Student: Which surface does the binder cover? The target is the probable GTP-binding protein EngB from Aquificota: MSGRKEGVVFVGSFRENFPEDNRKHVVFVGRSNVGKSSLINMLVGRKVAHVSKEPGRTRAINFFLWNDELYLVDVPGYGYAKVSGEERERWRLMMEKYFTQCREKIQWVFLLIDSQVGPTPLDRSMIEFLSSLNIPYVFVLTKEDKADQKEKEKTIKELSLLSKAPIVITSAKEGKGKKELLKFLKVE

The starting minibinder is: MKKEETVTISVDPRDVSKALREAYEKGVKTLVANYPSGTTVRGELEEDENGEVRPKNFVLQFLPDD

This is the structural model for those sequences.
Amino acid sequence: MSGRKEGVVFVGSFRENFPEDNRKHVVFVGRSNVGKSSLINMLVGRKVAHVSKEPGRTRAINFFLWNDELYLVDVPGYGYAKVSGEERERWRLMMEKYFTQCREKIQWVFLLIDSQVGPTPLDRSMIEFLSSLNIPYVFVLTKEDKADQKEKEKTIKELSLLSKAPIVITSAKEGKGKKELLKFLKVE
Amino acid sequence: MKKEETVTISVDPRDVSKALREAYEKGVKTLVANYPSGTTVRGELEEDENGEVRPKNFVLQFLPDD
Repeated sequence: MSGRKEGVVFVGSFRENFPEDNRKHVVFVGRSNVGKSSLINMLVGRKVAHVSKEPGRTRAINFFLWNDELYLVDVPGYGYAKVSGEERERWRLMMEKYFTQCREKIQWVFLLIDSQVGPTPLDRSMIEFLSSLNIPYVFVLTKEDKADQKEKEKTIKELSLLSKAPIVITSAKEGKGKKELLKFLKVE
Repeated sequence: MKKEETVTISVDPRDVSKALREAYEKGVKTLVANYPSGTTVRGELEEDENGEVRPKNFVLQFLPDD
């Protein structure tokens, strides 16, 4: 018999004034189209995240409460080529607000890297940003099923030269890496 | 007179933490951290509850892809 809630609940979308309780956060960041929504859906076992394709809408950070224990925090992807400079600035300010308010709650940042593409300049900027704030992160290679062996090996090598952060290889299509990622979602 | 220092920082998290600690112990109040990608983080140095030094009330310049 258990009194705890199991499953995932969408809490809301926020650009500021994020949830203030004591629950830890696991934060998903990465370039647009890196497969972040598919990864989140794989982890929780049902469709809760989806890609917005409406240009010009103000994007926000989505909070999902997982097992009544921690937040899965879905940050809008960076590097979308058709956004205005003003929209990029709003994204930057939102990131500053989130990390300023919530960094003490962050258990892990999952920094998603496309296995076939490898780390981009903006991914390197994200690494530098997280490092400067002393925020723990994990490299999550996405779309492993689409990368050949040479591409995957090159990506892993590039990441290892940039950082000693852990690397987890995943494919949302094949369900690969779910068990490894779930270990990072344990609340201590 | 404000103490502000500019530091070039590698991406290795252990090197960043050490550099921030050293600046804090020298009395630096505001740090400007410049990274190889052109990323800049500017903020007042503070020691958190775990004893780690990091910028507070920071300003981020995050370079776009284009």

Tutor: A mostly helical face, with hydrophobic Trp91, Phe129 and Leu133 among charged Glu96, Arg103 and Glu128. Every structure and binding effect here is a computed prediction, not a measurement.

Student: In the binder, is asparagine in place of Pro36, with tryptophan in place of Phe58, favourable or unfavourable?

Tutor: Unfavourable, by prediction, and no reliable pose emerges. Pro36 only grazes the target, but loop residue Phe58 nestles among its Glu96, Phe99, Thr100, Phe129 and Leu133. Tryptophan may be too bulky there, though either substitution could be responsible.

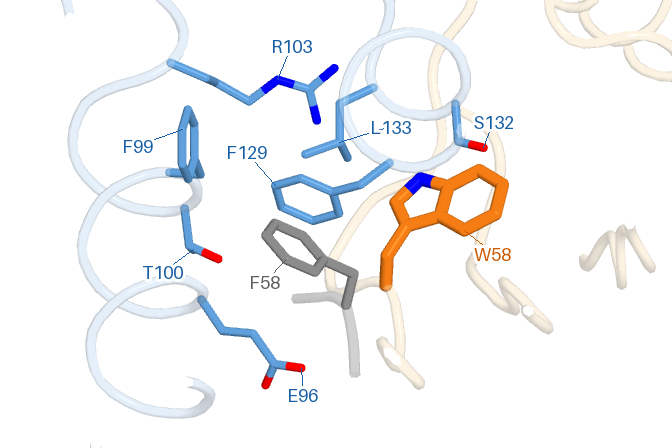
Tryptophan in place of Phe58 near target Phe99, Phe129 and Leu133, with old side chains gray, new ones orange and target residues blue. Only one of the repeated predictions is pictured each time, with dashes for its possible hydrogen bonds; the text goes by what most predictions agree on, which may be fewer bonds.

Student: Is binding worse or better with arginine in place of Ser37 and methionine in place of Asp65?

Tutor: Predicted worse, with an uncertain pose. Loop residue Ser37 hydrogen-bonds to target Ser125 and Glu128, a close arrangement that long arginine may not fit. Asp65's contact with target Leu122 could also matter.

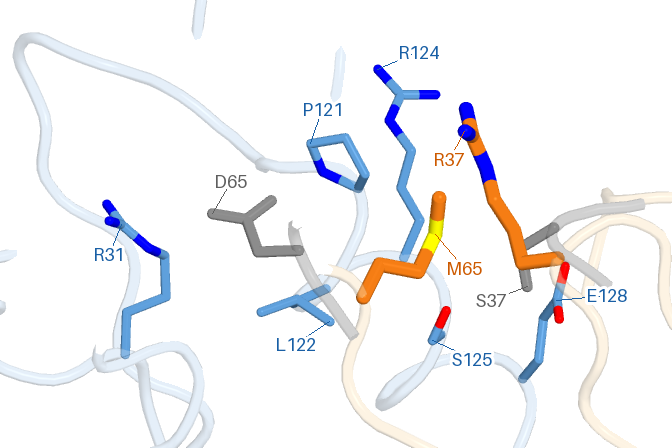
Arginine and methionine in place of Ser37 and Asp65, with target Leu122, Ser125 and Glu128.

Student: Might tyrosines in place of Arg54 and Phe62 weaken binding?

Tutor: No; this mutant should bind better, and becomes the best design so far. On strand 4, Tyr54 lies against target Arg103 without arginine's charge repulsion, and binder Asp48 gains a salt bridge to Arg103. That plausibly outweighs losing Arg54's bridge to target Glu104 and Phe62's packing, which Tyr62 does not maintain.

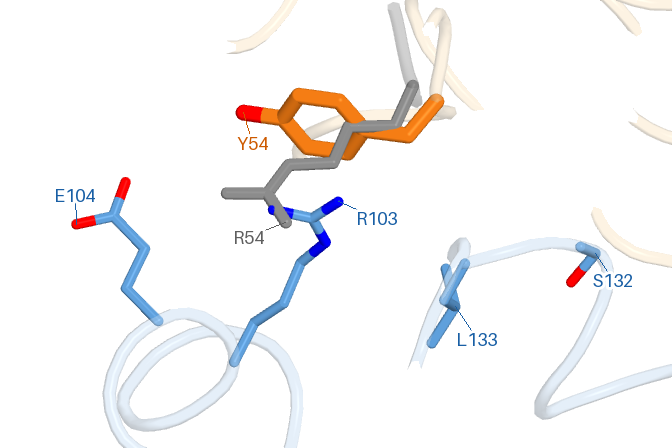
Tyrosine in place of Arg54, beside target Arg103 and Glu104.

Student: Does it stick better with phenylalanine in place of Tyr35, arginine in place of Tyr54 and tryptophan in place of Phe58?

Tutor: No, predicted binding is far worse, with no dependable pose. Arginine may restore the repulsion with target Arg103, and tryptophan may again crowd its site. The effect at strand 2's position 35 cannot be separated.

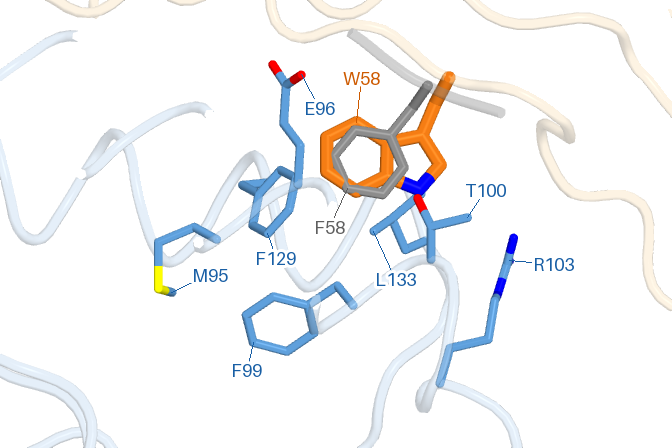
Tryptophan in place of Phe58, among target Glu96, Phe99 and Phe129.

Student: Are alanine in place of Ser37, serine in place of Asp48 and valine in place of Leu60 favourable together?

Tutor: Strongly unfavourable in the model, which finds no convincing pose. They remove a hydroxyl bonded to target Glu128 and the charge paired with Arg103, and shorten a strand 5 side chain resting on Arg92, Glu96 and Phe129.

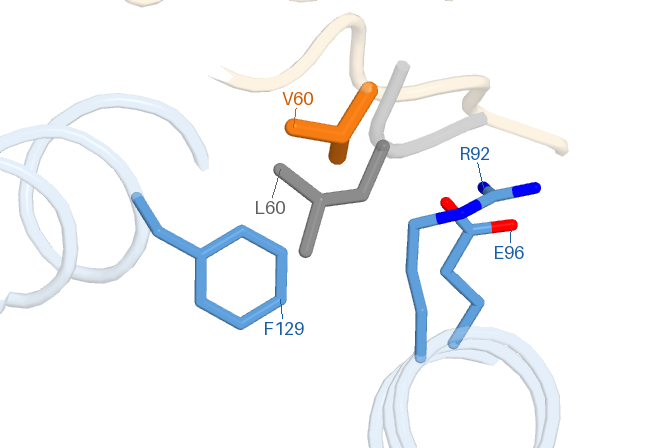
Valine in place of Leu60, near target Arg92, Glu96 and Phe129.

Student: Worse or better with phenylalanine in place of Tyr35, valine in place of Thr39 and tyrosine in place of Leu63?

Tutor: Far better, as predicted, making this the best design so far. Loop residue Leu63 touches only target Trp91; Tyr63 also reaches Arg92, Ser125 and Phe129 and hydrogen-bonds to Met126's backbone. A ring with a polar tip seems suited there, though the credit is shared. Phe35 keeps packing on target Glu128 and Ser132, while Val39, on strand 3, trades hydrogen bonds for packing on Ser125.

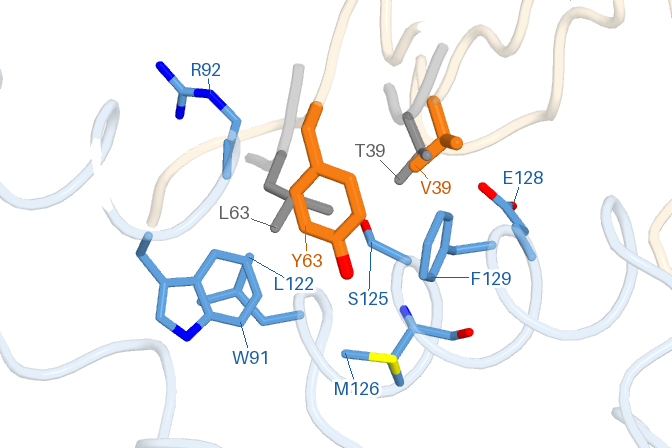
Tyrosine and valine in place of Leu63 and Thr39, with target Trp91, Ser125, Met126 and Phe129.

Student: Might phenylalanine in place of Val16 and alanine in place of Asp65 bind more poorly?

Tutor: Yes, poorer binding is expected. On the binder's helix, Phe16 adds target Ser132 to valine's contact with Ser131. However, alanine cannot keep Asp65's salt bridge to target Arg92, and binder Arg14 loses its hydrogen bond to target Leu161's backbone.

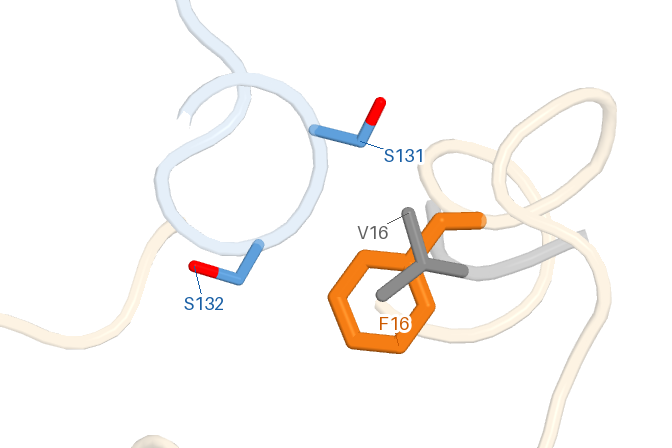
Phenylalanine in place of Val16, beside target Ser131 and Ser132.

Student: Do isoleucine in place of Val16, glycine in place of Glu49 and phenylalanine in place of Leu60 help it stick?

Tutor: No, computed binding is far worse. Ile16 still touches target Ser131, Gly49 removes a repulsion with Glu104, and Phe60 adds Arg92 and Met95. Those contacts don't explain the drop, but binder Arg14 and Ser37 each lose a hydrogen bond, perhaps because the binder shifts.

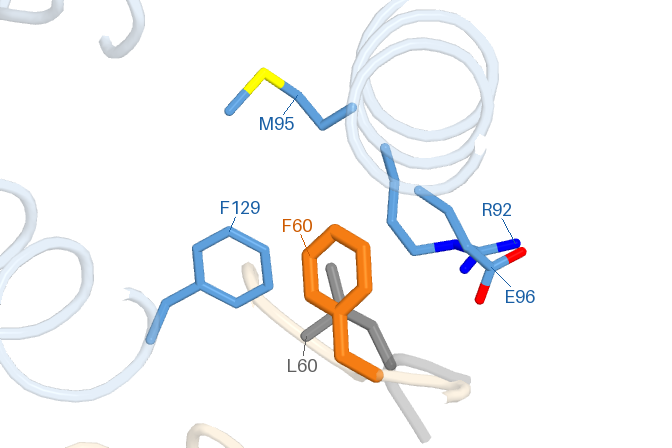
Phenylalanine in place of Leu60, with target Arg92, Met95, Glu96 and Phe129.

Student: Is serine in place of Phe35, with threonine in place of Asn57, favourable or unfavourable?

Tutor: The prediction is very unfavourable, and the pose unresolved. Asn57 merely brushes target Thr100, so the likelier cost is losing the ring that covers Glu128 and Ser132.

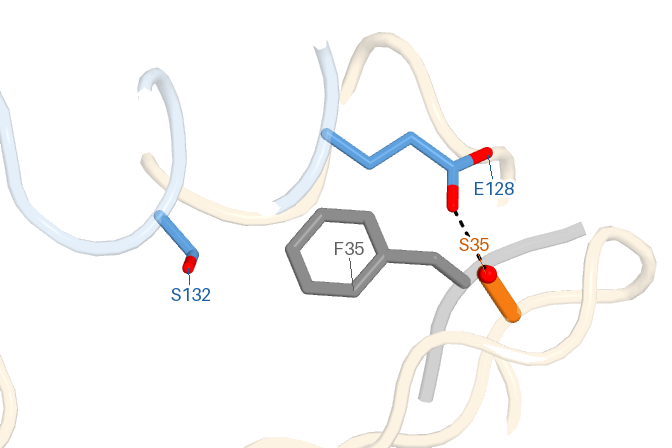
Serine in place of Phe35, near target Glu128 and Ser132.

Student: Is binding worse or better with alanine in place of Val39, lysine in place of Glu52 and glutamine in place of Leu60?

Tutor: Predicted far worse, without a trustworthy pose. Alanine offers target Ser125 less surface, lysine reverses a charge beside Asn134, and polar glutamine probably suits Phe129 less than leucine does.

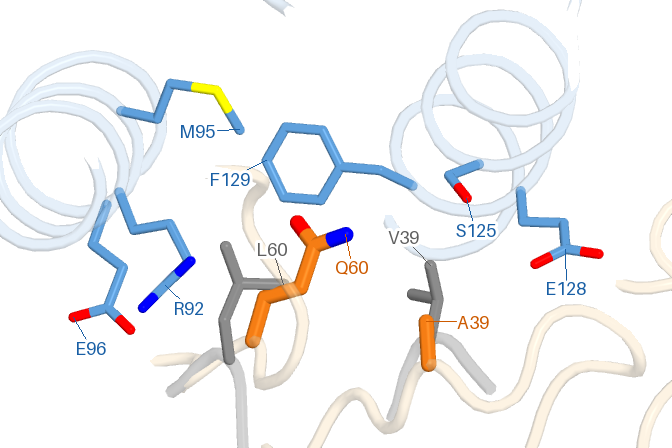
Glutamine and alanine in place of Leu60 and Val39, overlaid on the earlier pose near target Glu96, Ser125 and Phe129.

Student: Might binding be poorer with phenylalanine in place of Glu52, tyrosine in place of Phe58 and leucine in place of Tyr63?

Tutor: Yes, it should be much poorer. Phe52 still meets target Asn134, and Tyr58 gains hydrogen bonds to Glu96's backbone and Thr100 but leaves Phe99. Leu63 holds none of tyrosine's contacts steadily, plausibly the main loss.

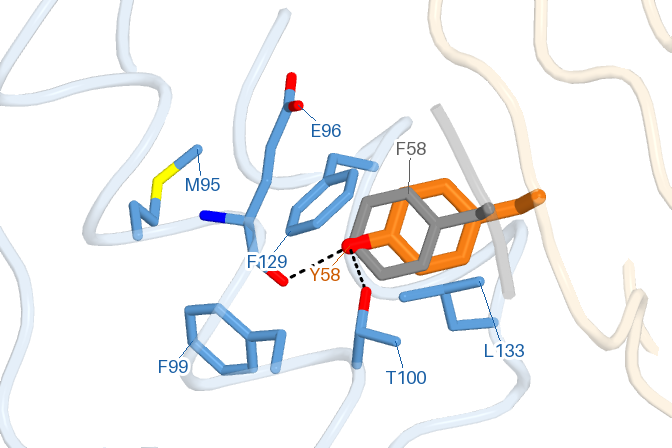
Tyrosine in place of Phe58, with target Glu96, Phe99 and Thr100.

Student: Does it stick better with glutamate in place of Leu60, phenylalanine in place of Tyr63 and alanine in place of Pro64?

Tutor: No, modelled binding falls sharply and the pose is uncertain. Glutamate would bring like charge beside target Glu96, phenylalanine lacks the hydroxyl for Met126's backbone, and alanine may loosen the loop over Ser125.

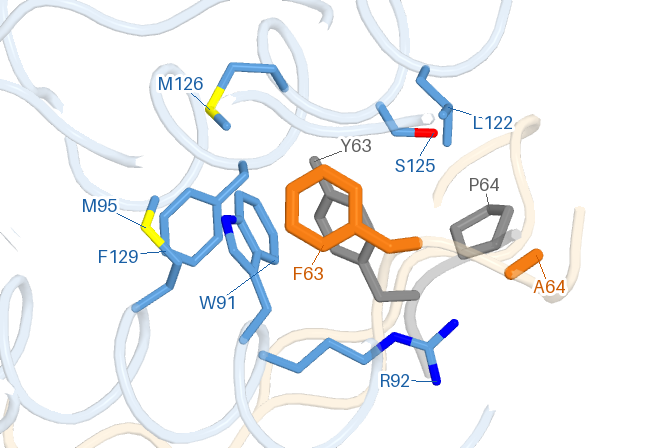
Phenylalanine and alanine in place of Tyr63 and Pro64, near target Trp91, Ser125 and Met126.

Student: Are arginine in place of Tyr54 and leucine in place of Tyr63 favourable or unfavourable?

Tutor: Highly unfavourable, the model predicts. Arg54 regains its bridge to target Glu104 but faces Arg103's charge, and binder Glu46 replaces Asp48 as Arg103's partner. Leu63 again finds no stable contact. Together these suggest that at least one tyrosine matters.

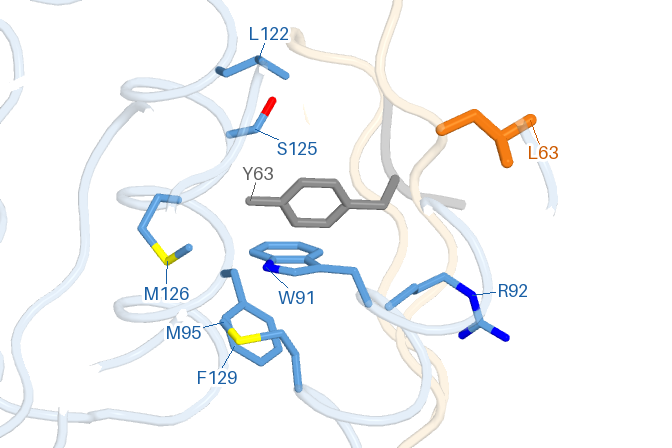
Leucine in place of Tyr63, near target Trp91, Met126 and Phe129.

Student: Worse or better with lysine in place of Arg14 and leucine in place of Pro36?

Tutor: Far worse, by computation. Lys14 moves to target Ser163 and Lys164, giving up arginine's hydrogen bond to Leu161's backbone and packing on Leu162. Leu36 hardly contacts the target, but losing proline may disturb the loop, since neighbouring Ser37 loses its backbone bond to target Glu128.

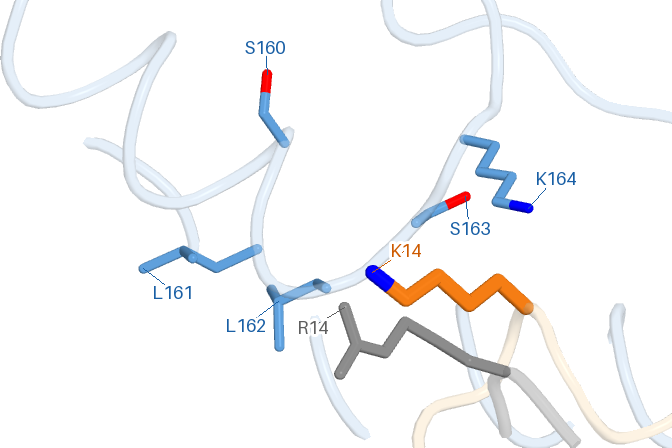
Lysine in place of Arg14, with target Leu161, Leu162, Ser163 and Lys164.

Student: Might isoleucine in place of Leu20, leucine in place of Phe35 and proline in place of Ser37 weaken binding?

Tutor: Yes, a large loss is expected, with no settled pose. Leu20 is at the interface's edge, but Phe35's ring goes, and proline has neither a hydroxyl nor a backbone NH to offer target Ser125 and Glu128.

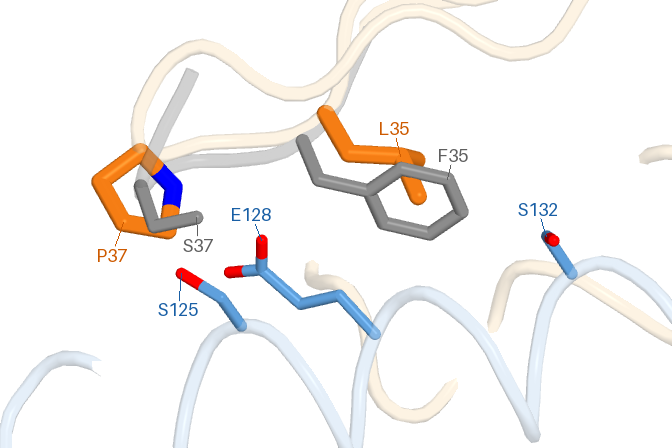
Proline and leucine in place of Ser37 and Phe35, overlaid on the earlier pose near target Ser125, Glu128 and Ser132.

Student: Do valine in place of Arg14, glutamine in place of Phe35 and asparagine in place of Asp65 improve binding?

Tutor: No, predicted binding is much worse. Gln35 keeps target Glu128 and hydrogen-bonds to Ser132, but Val14 and Asn65 lose steady contact. Valine is probably too short to reach target Leu161, and neutral asparagine cannot form a salt bridge with Arg92.

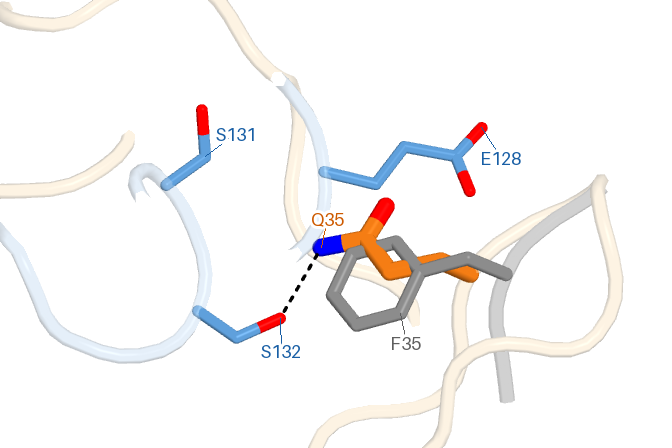
Glutamine in place of Phe35, beside target Glu128 and Ser132.

Student: Is isoleucine in place of Pro13, with threonine in place of Tyr54, favourable or unfavourable?

Tutor: Very unfavourable in prediction, with no credible pose. Pro13, on the binder's helix, rests on target Glu128. Tyr54 spans target Arg103 and Leu133 and hydrogen-bonds to Glu104, a reach threonine probably lacks.

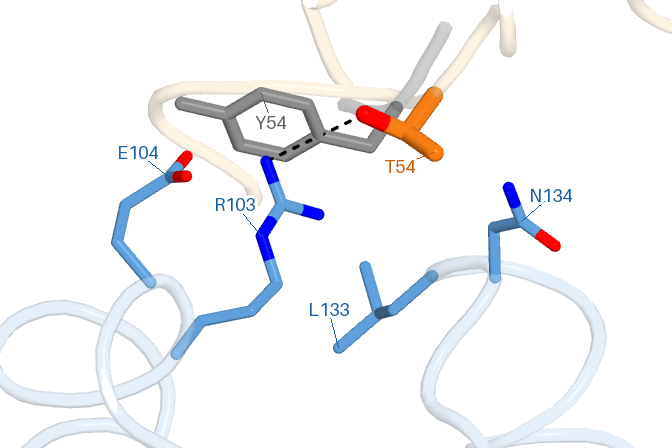
Threonine in place of Tyr54, near target Arg103, Glu104 and Leu133.

Student: Which design is best overall?

Tutor: The one carrying Phe35, Val39, Tyr54, Tyr62 and Tyr63, with a confident modelled interface and far better predicted binding than the start: MKKEETVTISVDPRDVSKALREAYEKGVKTLVANFPSGVTVRGELEEDENGEVYPKNFVLQYYPDD

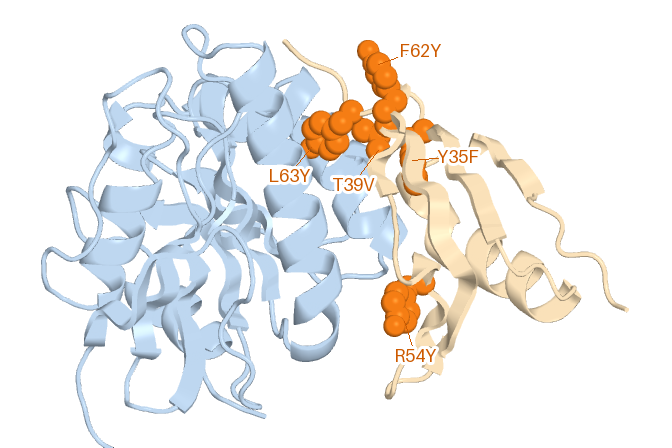
The final complex, target pale blue and binder pale orange, with side chains that differ from the start as orange spheres.

Student: What does this target want from a binder?

Tutor: The predictions favour aromatic rings across its helices: Tyr63 by target Trp91 and Met126, Phe58 by Phe99 and Phe129, Tyr54 over Arg103, and Phe35 over Glu128 and Ser132, with medium-sized, hydrophobic Leu60 against Phe129. Around them, they favour small, polar Ser37 bonding to target Glu128, long Arg14 reaching Leu161's backbone, and acidic Asp48 and Asp65 pairing with Arg103 and Arg92.

They disfavour shrinking those rings, enlarging positions 58 or 60, putting polar groups at 60, and placing positive charge at 54. Every mutant combines substitutions, so each preference remains an inference.